The starting design is a 124-residue nanobody that sits against an anti-sigma factor from Actinomycetes, touching it with all three CDR loops and part of its framework.

Target sequence: MTEHSPAPADIQVVRIDELPTFEVTPGITGRLLPATDLIRAWAYDFAPGTRWPTTDHHVLEERYYVASGEIDDNGTTYPAGTYVVFSPGTSHRPGSTAGGRMIGLSDARDPGEPVTG

Starting design: QVQLVESGGGLVQPGGSLRLSCVASGFTFSPGVIIIMGWFRQAPGKEREGLSLIKLDPIGTTSYSDSVKGRFTISRDNAKNTVYLQMNSLKPEDTAVYYCVAWRLVGDISSQYWGQGTQVTVSS

Predicted structure:
């Protein structure tokens, strides 16, 4: 395993809206946030009526913050301002009926296994 | 194991062009895995700046930061695990170490891989 994190700086600052984007699936946009050997991070924008393409299974802890709009997850709608913690062994397939932004963090030791829908 | 090797950097005059290459090896492709490749740069004393990304799927959707849009073009060779950055109309401000990056996304978990970097110097 040769995952290589960016060289550390004492303080890393980004403007999320200025980062280049990639498409996860039609209607869901991702951005690379600074990661370290301890924490992986991401930002995902969900257009209205979208859902993550597969069920994600958490080998290690994951957290996210709903920065705008809402995120529909595990049968509950989380409005902006919601902070969620997923213990190891949990799963979800988040979406958004109205559209929303998720800012997430996960343990960098998670191996990242393929998920099935 | 995943490895990224950049090439094509060097010294160029303002207004000139360079083409960077990044050869990727060790990727495992399977259903449900998304691979994104792209380019970042870092000048001495500055934050790393994201420049361009390309999704490695049949569509090959690209994106660019405002700072390079119109001057830089990301592309890939469909037959090879190689991504290119064509840099035109270069300015002294483009002087930096340029890094190839790959992002392997499984579910919402991402792994990041970085090349060793290639120096681009734009000076008269």
């Amino acid at each position: 395993m040769t995952e290589h994190s960016p060289a550390p700086a004492d303080i890393q600052v980004v403007r999320i809206d200025e980062l280049p984007t990639f498409e996860v699936t039609p209607g869901i946009t991702g951005r690379l946030l600074p990661a370290t050997d301890l924490i992986r991070a991401w930002a995902y924008d969900f257009a209205p009526g979208t859902r993550w393409p597969t069920t994600d299974h958490h080998v290690l802890e994951e957290r996210y913050y709903v920065a705008s709009g809402e995120i529909d997850d595990n049968g509950t709608t989380y409005p902006a301002g919601t902070y969620v913690v997923f213990s190891p062994g949990t799963s979800h397939r988040p979406g958004s009926t109205a559209g929303g932004r998720m800012i997430g963090l996960s343990d960098a030791r998670d191996p990242g296994e393929p998920v099935t829908g | 194991q995943v490895q990224l090797v950049e090439s094509g950097g060097g010294l160029v005059q303002p207004g000139g062009s360079l083409r960077l290459s990044c050869v990727a090896s060790g990727f495992t492709f399977s259903p449900g895995v998304i691979i994104i490749m792209g380019w970042f740069r870092q000048a001495p004393g500055k934050e790393r700046e994201g420049l361009s990304l390309i999704k490695l799927d049949p569509i090959g959707t690209t994106s660019y930061s405002d700072s390079v849009k119109g001057r830089f073009t990301i592309s890939r060779d469909n037959a090879k695990n190689t991504v290119y950055l064509q840099m035109n109309s270069l300015k002294p401000e483009d002087t930096a170490v340029y890094y190839c990056v790959a992002w392997r996304l499984v579910g919402d978990i991402s792994s990041q891989y970085w090349g060793q970097g290639t120096q681009v110097t734009v000076s008269s």

Residues are numbered sequentially along each chain, not by an antibody scheme. The binder's CDR1 and CDR2 cover the target from P20 to V24, while its framework touches target P6 and L32. CDR3 reaches across target F22, L32 and R40 to the surface around Y44, W52 and D56, and to the loop at G112. All structures and effects on binding here are computed, so they are plausible estimates rather than measurements.

## Step 1: G107->I

The model suggests that G107->I, in CDR3, lowers affinity for the target. The glycine makes a backbone hydrogen bond to target W52, whereas the isoleucine variant cannot be placed reliably. A branched side chain may fit poorly here, but no trustworthy contacts confirm this. The starting design remains the running best.

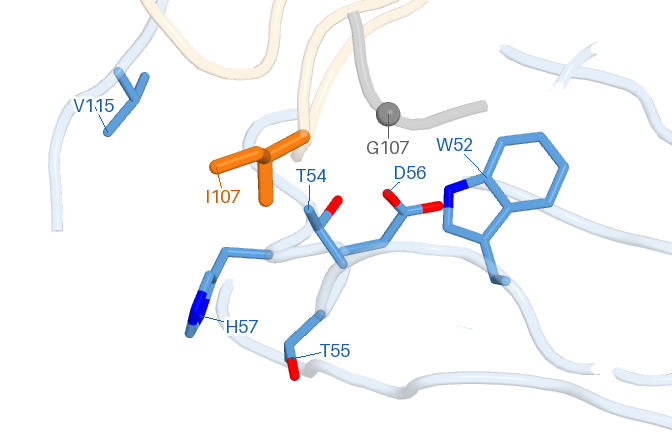
Binder edit G107->I, with the old residue in gray, the new one in orange, and target residues including W52 and D56 in blue. In every panel, a dashed line is a polar contact in that particular model; a bond that most other predictions lack is treated as absent in the text.

## Step 2: D108->M

With D108->M in CDR3, the binder is predicted to hold the target more tightly. The aspartate hydrogen-bonds to target H92 but lies near the like charges of D56 and E62. Methionine keeps the packing against target Y44, W52 and D56, extends it to H92, P94 and M102, and makes a backbone hydrogen bond to D56. Relief of repulsion and fuller packing probably both contribute. The edit is carried forward.

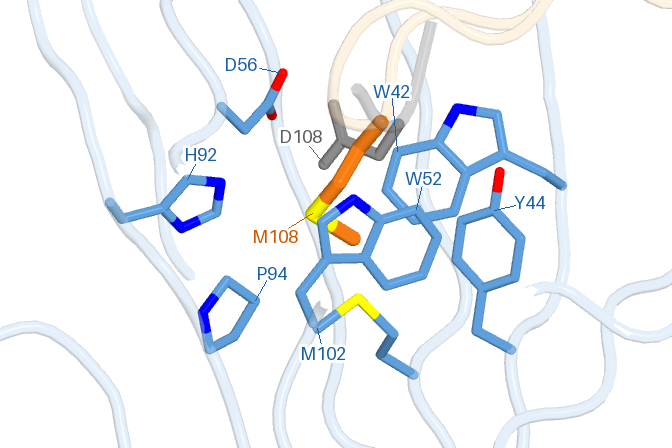
Binder edit D108->M among target Y44, W52, D56, H92, P94 and M102.

## Step 3: S111->Y

The modelled interface after S111->Y, in CDR3, is about as stable as before. Serine's hydrogen bond to target R40 gives way to ring packing against R40 and E113. Elsewhere, new contacts with target E113 appear while binder G107 loses its bond to target W52, so gains and losses may cancel. Serine stays in the running best.

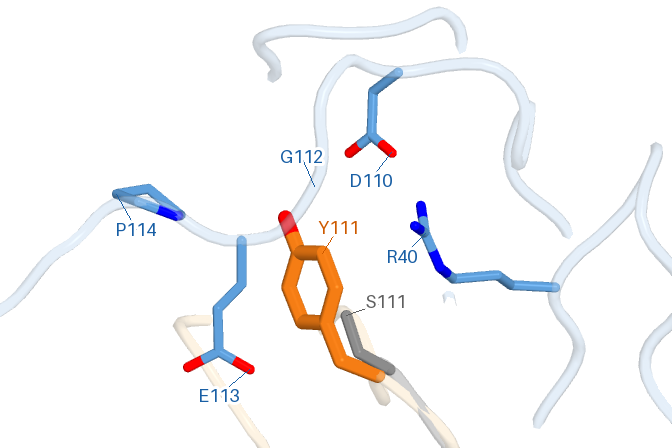
Binder edit S111->Y beside target R40, D110 and E113.

## Step 4: R104->G

Introduced into CDR3, R104->G compromises the predicted affinity. Arginine hydrogen-bonds to the backbone of target G112, while glycine makes no lasting contact. Losing this link, perhaps with added flexibility in CDR3, is a likely cause. The edit is dropped.

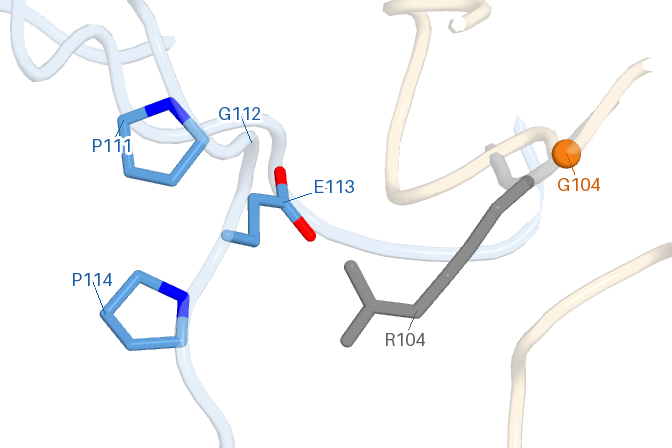
Binder edit R104->G near target P111, G112, E113 and P114.

## Step 5: V106->R

Against the running best, V106->R is predicted to leave binding essentially unchanged. This CDR3 valine rests against target G112, E113 and P114. Arginine also reaches target V115 and hydrogen-bonds to the E113 backbone, but the bond from binder G107 to target W52 disappears. The extra loop contacts seem to bring no net benefit, and valine is retained.

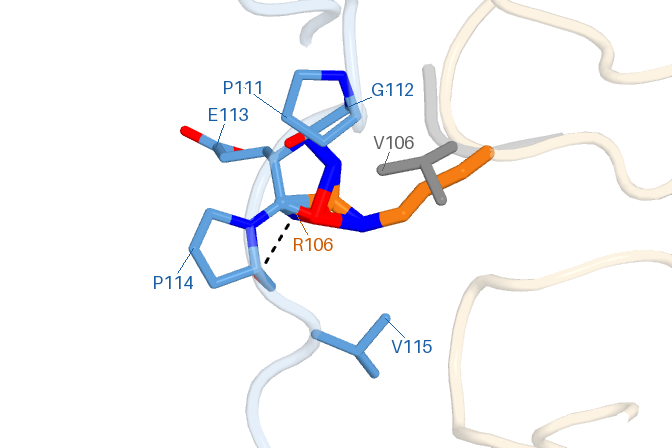
Binder edit V106->R alongside target G112, E113, P114 and V115.

## Step 6: G107->S

With G107->S in place, the binder is expected to hold the target much as before. Glycine's backbone hydrogen bond to target W52 is exchanged for a hydrogen bond and packing with D56. A small polar side chain appears to be tolerated in a roughly even trade. The running best keeps glycine.

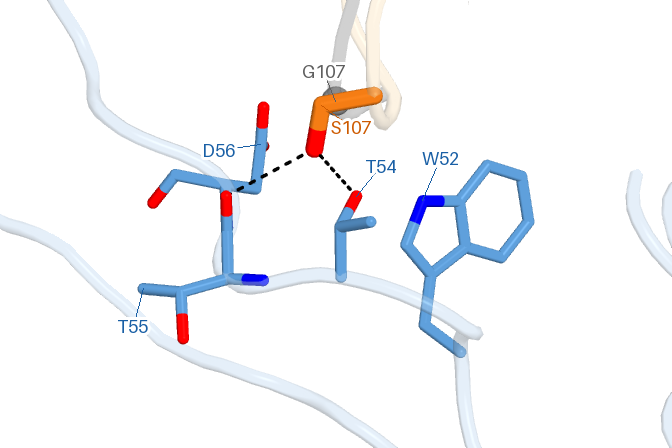
Binder edit G107->S near target W52, T54, T55 and D56.

## Step 7: M108->H

The model suggests that M108->H weakens binding. Histidine hydrogen-bonds to target D56 and E62 and touches W42, but gives up methionine's packing against H92, P94 and M102. Binder contacts with target V24 are also lost. The new polar bonds apparently fail to repay the lost packing, so methionine stays.

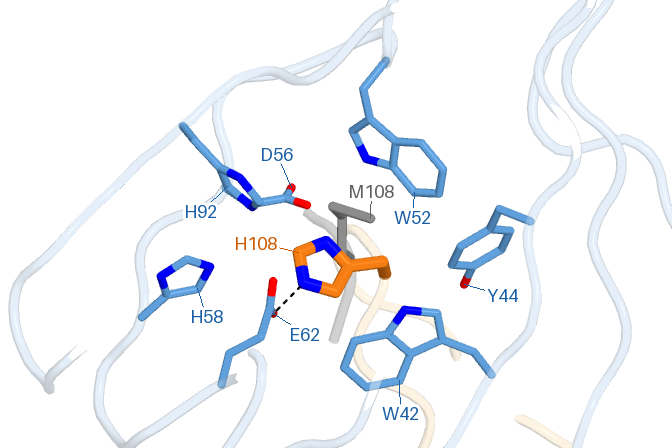
Binder edit M108->H among target W42, Y44, W52, D56 and E62.

## Step 8: M108->I

After M108->I, the computed interface is less stable. Isoleucine still meets target Y44, W52, D56 and M102 and adds W42, but no longer reaches H92 or P94. Hydrophobicity alone thus seems insufficient, and methionine's longer, unbranched chain may follow this pocket better. The edit is not kept.

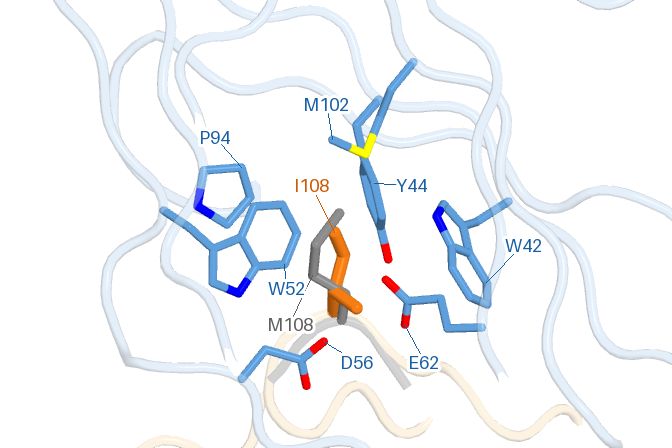
Binder edit M108->I among target W42, Y44, W52, P94 and M102.

## Step 9: W103->F

Introduced into CDR3, W103->F improves the predicted affinity. In the running best, tryptophan lies against target L32 alone, whereas phenylalanine meets both F22 and L32. The smaller ring may settle more easily on this hydrophobic patch. Binder K55 also gains a salt bridge with target E23. This variant becomes the running best.

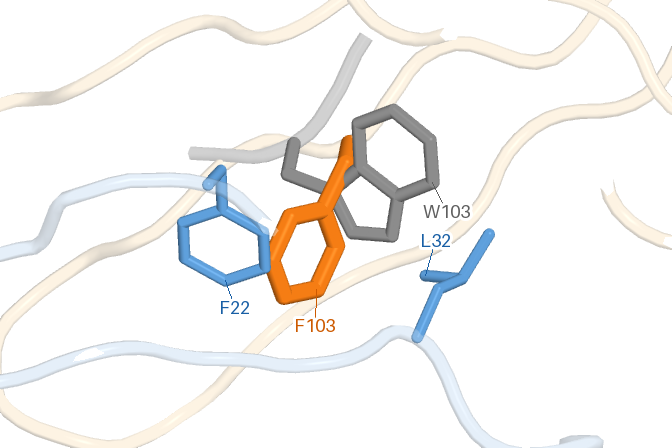
Binder edit W103->F against target F22 and L32.

## Step 10: K55->N/S111->Y

Against the running best, K55->N/S111->Y is predicted to make a far better binder. In CDR2, asparagine keeps lysine's hydrogen bond to the backbone of target E23 but loses the salt bridge. In CDR3, serine only grazes target R40, while tyrosine lies against R40, D110, P111 and G112 and hydrogen-bonds to D110.

The tyrosine contacts offer a tempting explanation, yet S111->Y alone makes little difference on the earlier background of step 3, and K55->N is not tested alone. The gain can be assigned only to the pair, and both edits are carried forward.

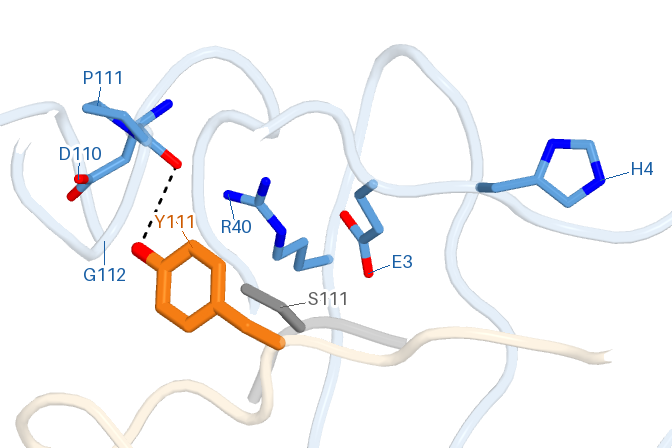
Binder edit S111->Y beside target R40, D110, P111 and G112.

## Step 11: Y111->E

The model suggests that Y111->E leaves affinity lower than before. Tyrosine's packing and its hydrogen bonds to target D110 vanish, and glutamate merely brushes target P111. Binder R104 also loses a salt bridge with target E113. The ring may be missed, or a negative charge may be unwelcome near these acidic residues. Tyrosine is retained.

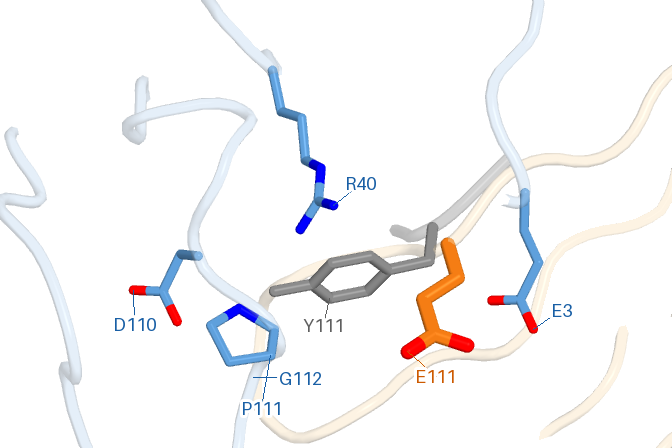
Binder edit Y111->E near target R40, D110 and P111.

## Step 12: I109->L

With I109->L in CDR3, the binder is predicted to hold the target far more loosely. Isoleucine contacts target R40, W42 and S106, while leucine keeps W42 and otherwise touches D110. The salt bridge from binder R104 to target E113 is lost, as is the packing of binder L105 on target F22. Since the side chains are isomers, branching probably affects how the loop sits, though the contacts only partly explain so large an effect. Isoleucine stays.

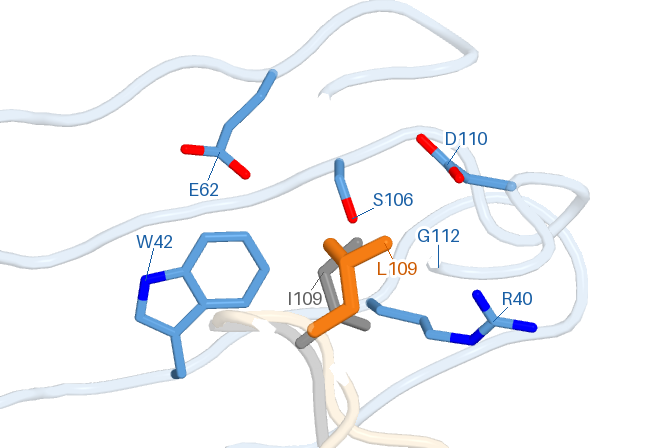
Binder edit I109->L among target R40, W42, S106 and D110.

## Step 13: F103->Y/M108->T

The modelled interface after F103->Y/M108->T is much less stable. Tyrosine meets target F22 and L32 just as phenylalanine does. Threonine adds hydrogen bonds to target D56 and E62 but loses methionine's packing against Y44 and M102. An underfilled pocket would agree with steps 7 and 8, although a cost from tyrosine's hydroxyl cannot be excluded. Neither edit is kept.

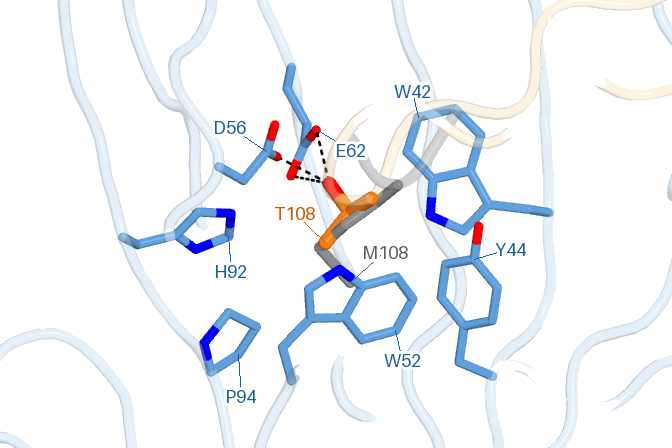
Binder edit M108->T among target Y44, W52, D56, E62 and P94.

## Step 14: G107->Q/M108->H

Introduced together, G107->Q/M108->H severely compromise the predicted affinity. Where glycine only skims target W52 and D56, glutamine makes hydrogen bonds with W52, H57 and E113. Histidine bonds to target D56 but loses methionine's contacts with P94 and M102, and binder Y111 loses part of its hold on the target loop. Histidine is already unfavorable alone in step 7, while glutamine's share remains unresolved. The running best is unchanged.

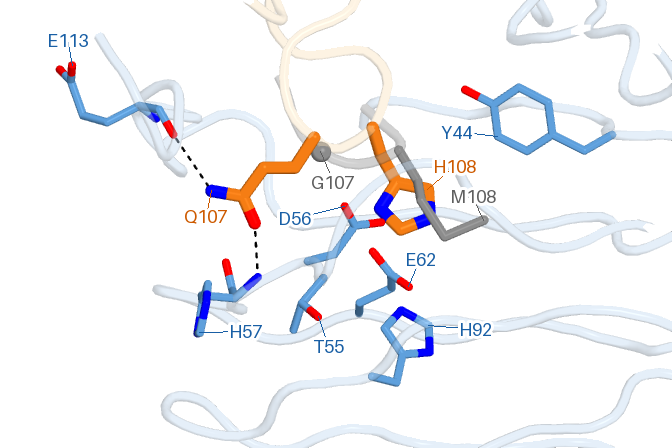
Binder edits G107->Q/M108->H near target Y44, D56, H57, H92 and E113.

## Step 15: F103->I

Against the running best, F103->I is predicted to make a better binder. Both side chains rest on target F22 and L32, so the direct contacts do not explain the gain. Nearby, binder L105 shifts from target F22 to W52, and binder G107 regains its backbone hydrogen bond to that tryptophan. The smaller residue may let CDR3 settle differently. The edit is kept.

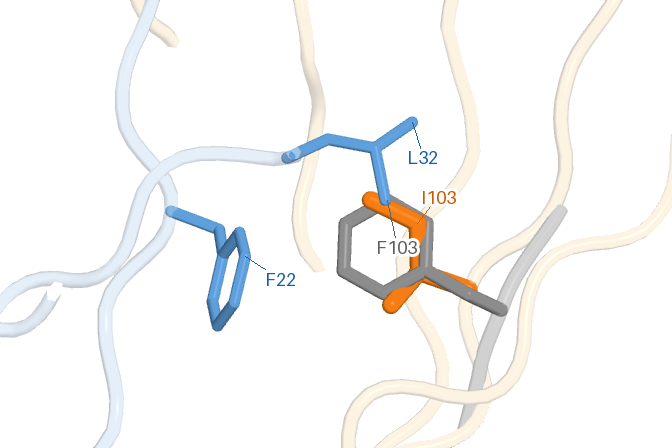
Binder edit F103->I against target F22 and L32.

## The resulting design and the target's preferences

The overall best design carries K55->N/W103->I/D108->M/S111->Y. It is predicted to bind far better than the starting design, and its interface is modelled with confidence.

Final design: QVQLVESGGGLVQPGGSLRLSCVASGFTFSPGVIIIMGWFRQAPGKEREGLSLINLDPIGTTSYSDSVKGRFTISRDNAKNTVYLQMNSLKPEDTAVYYCVAIRLVGMISYQYWGQGTQVTVSS

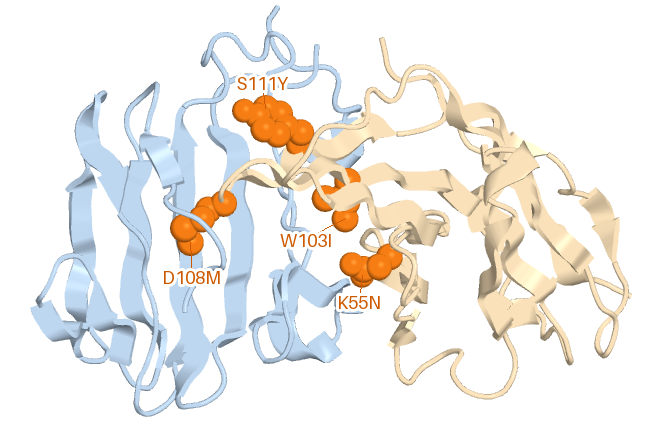
The whole final complex, with the target in pale blue, the binder in pale orange, and side chains that differ from the start as orange spheres.

The predictions favor an interface carried by CDR3, supported by binder I34, I36, L53, N55 and S63 along target P20 to V24. At binder position 108 they favor methionine, long and uncharged, in the pocket formed by target Y44, W52, H92, P94 and M102. Position 103 does best with a compact hydrophobic side chain against target F22 and L32, and position 109 with isoleucine against target W42. Binder Y111, lying on target R40 and G112, is favored in combination with N55. Arginine is preferred to glycine at binder position 104, and a small residue, glycine or serine, suits 107.

In the binder, the predictions argue against aspartate, histidine or isoleucine at 108, isoleucine at 107, glutamate at 111 and especially leucine at 109. Overall, they favor side chains whose shape matches the target surface over those that add hydrogen bonds at the expense of packing.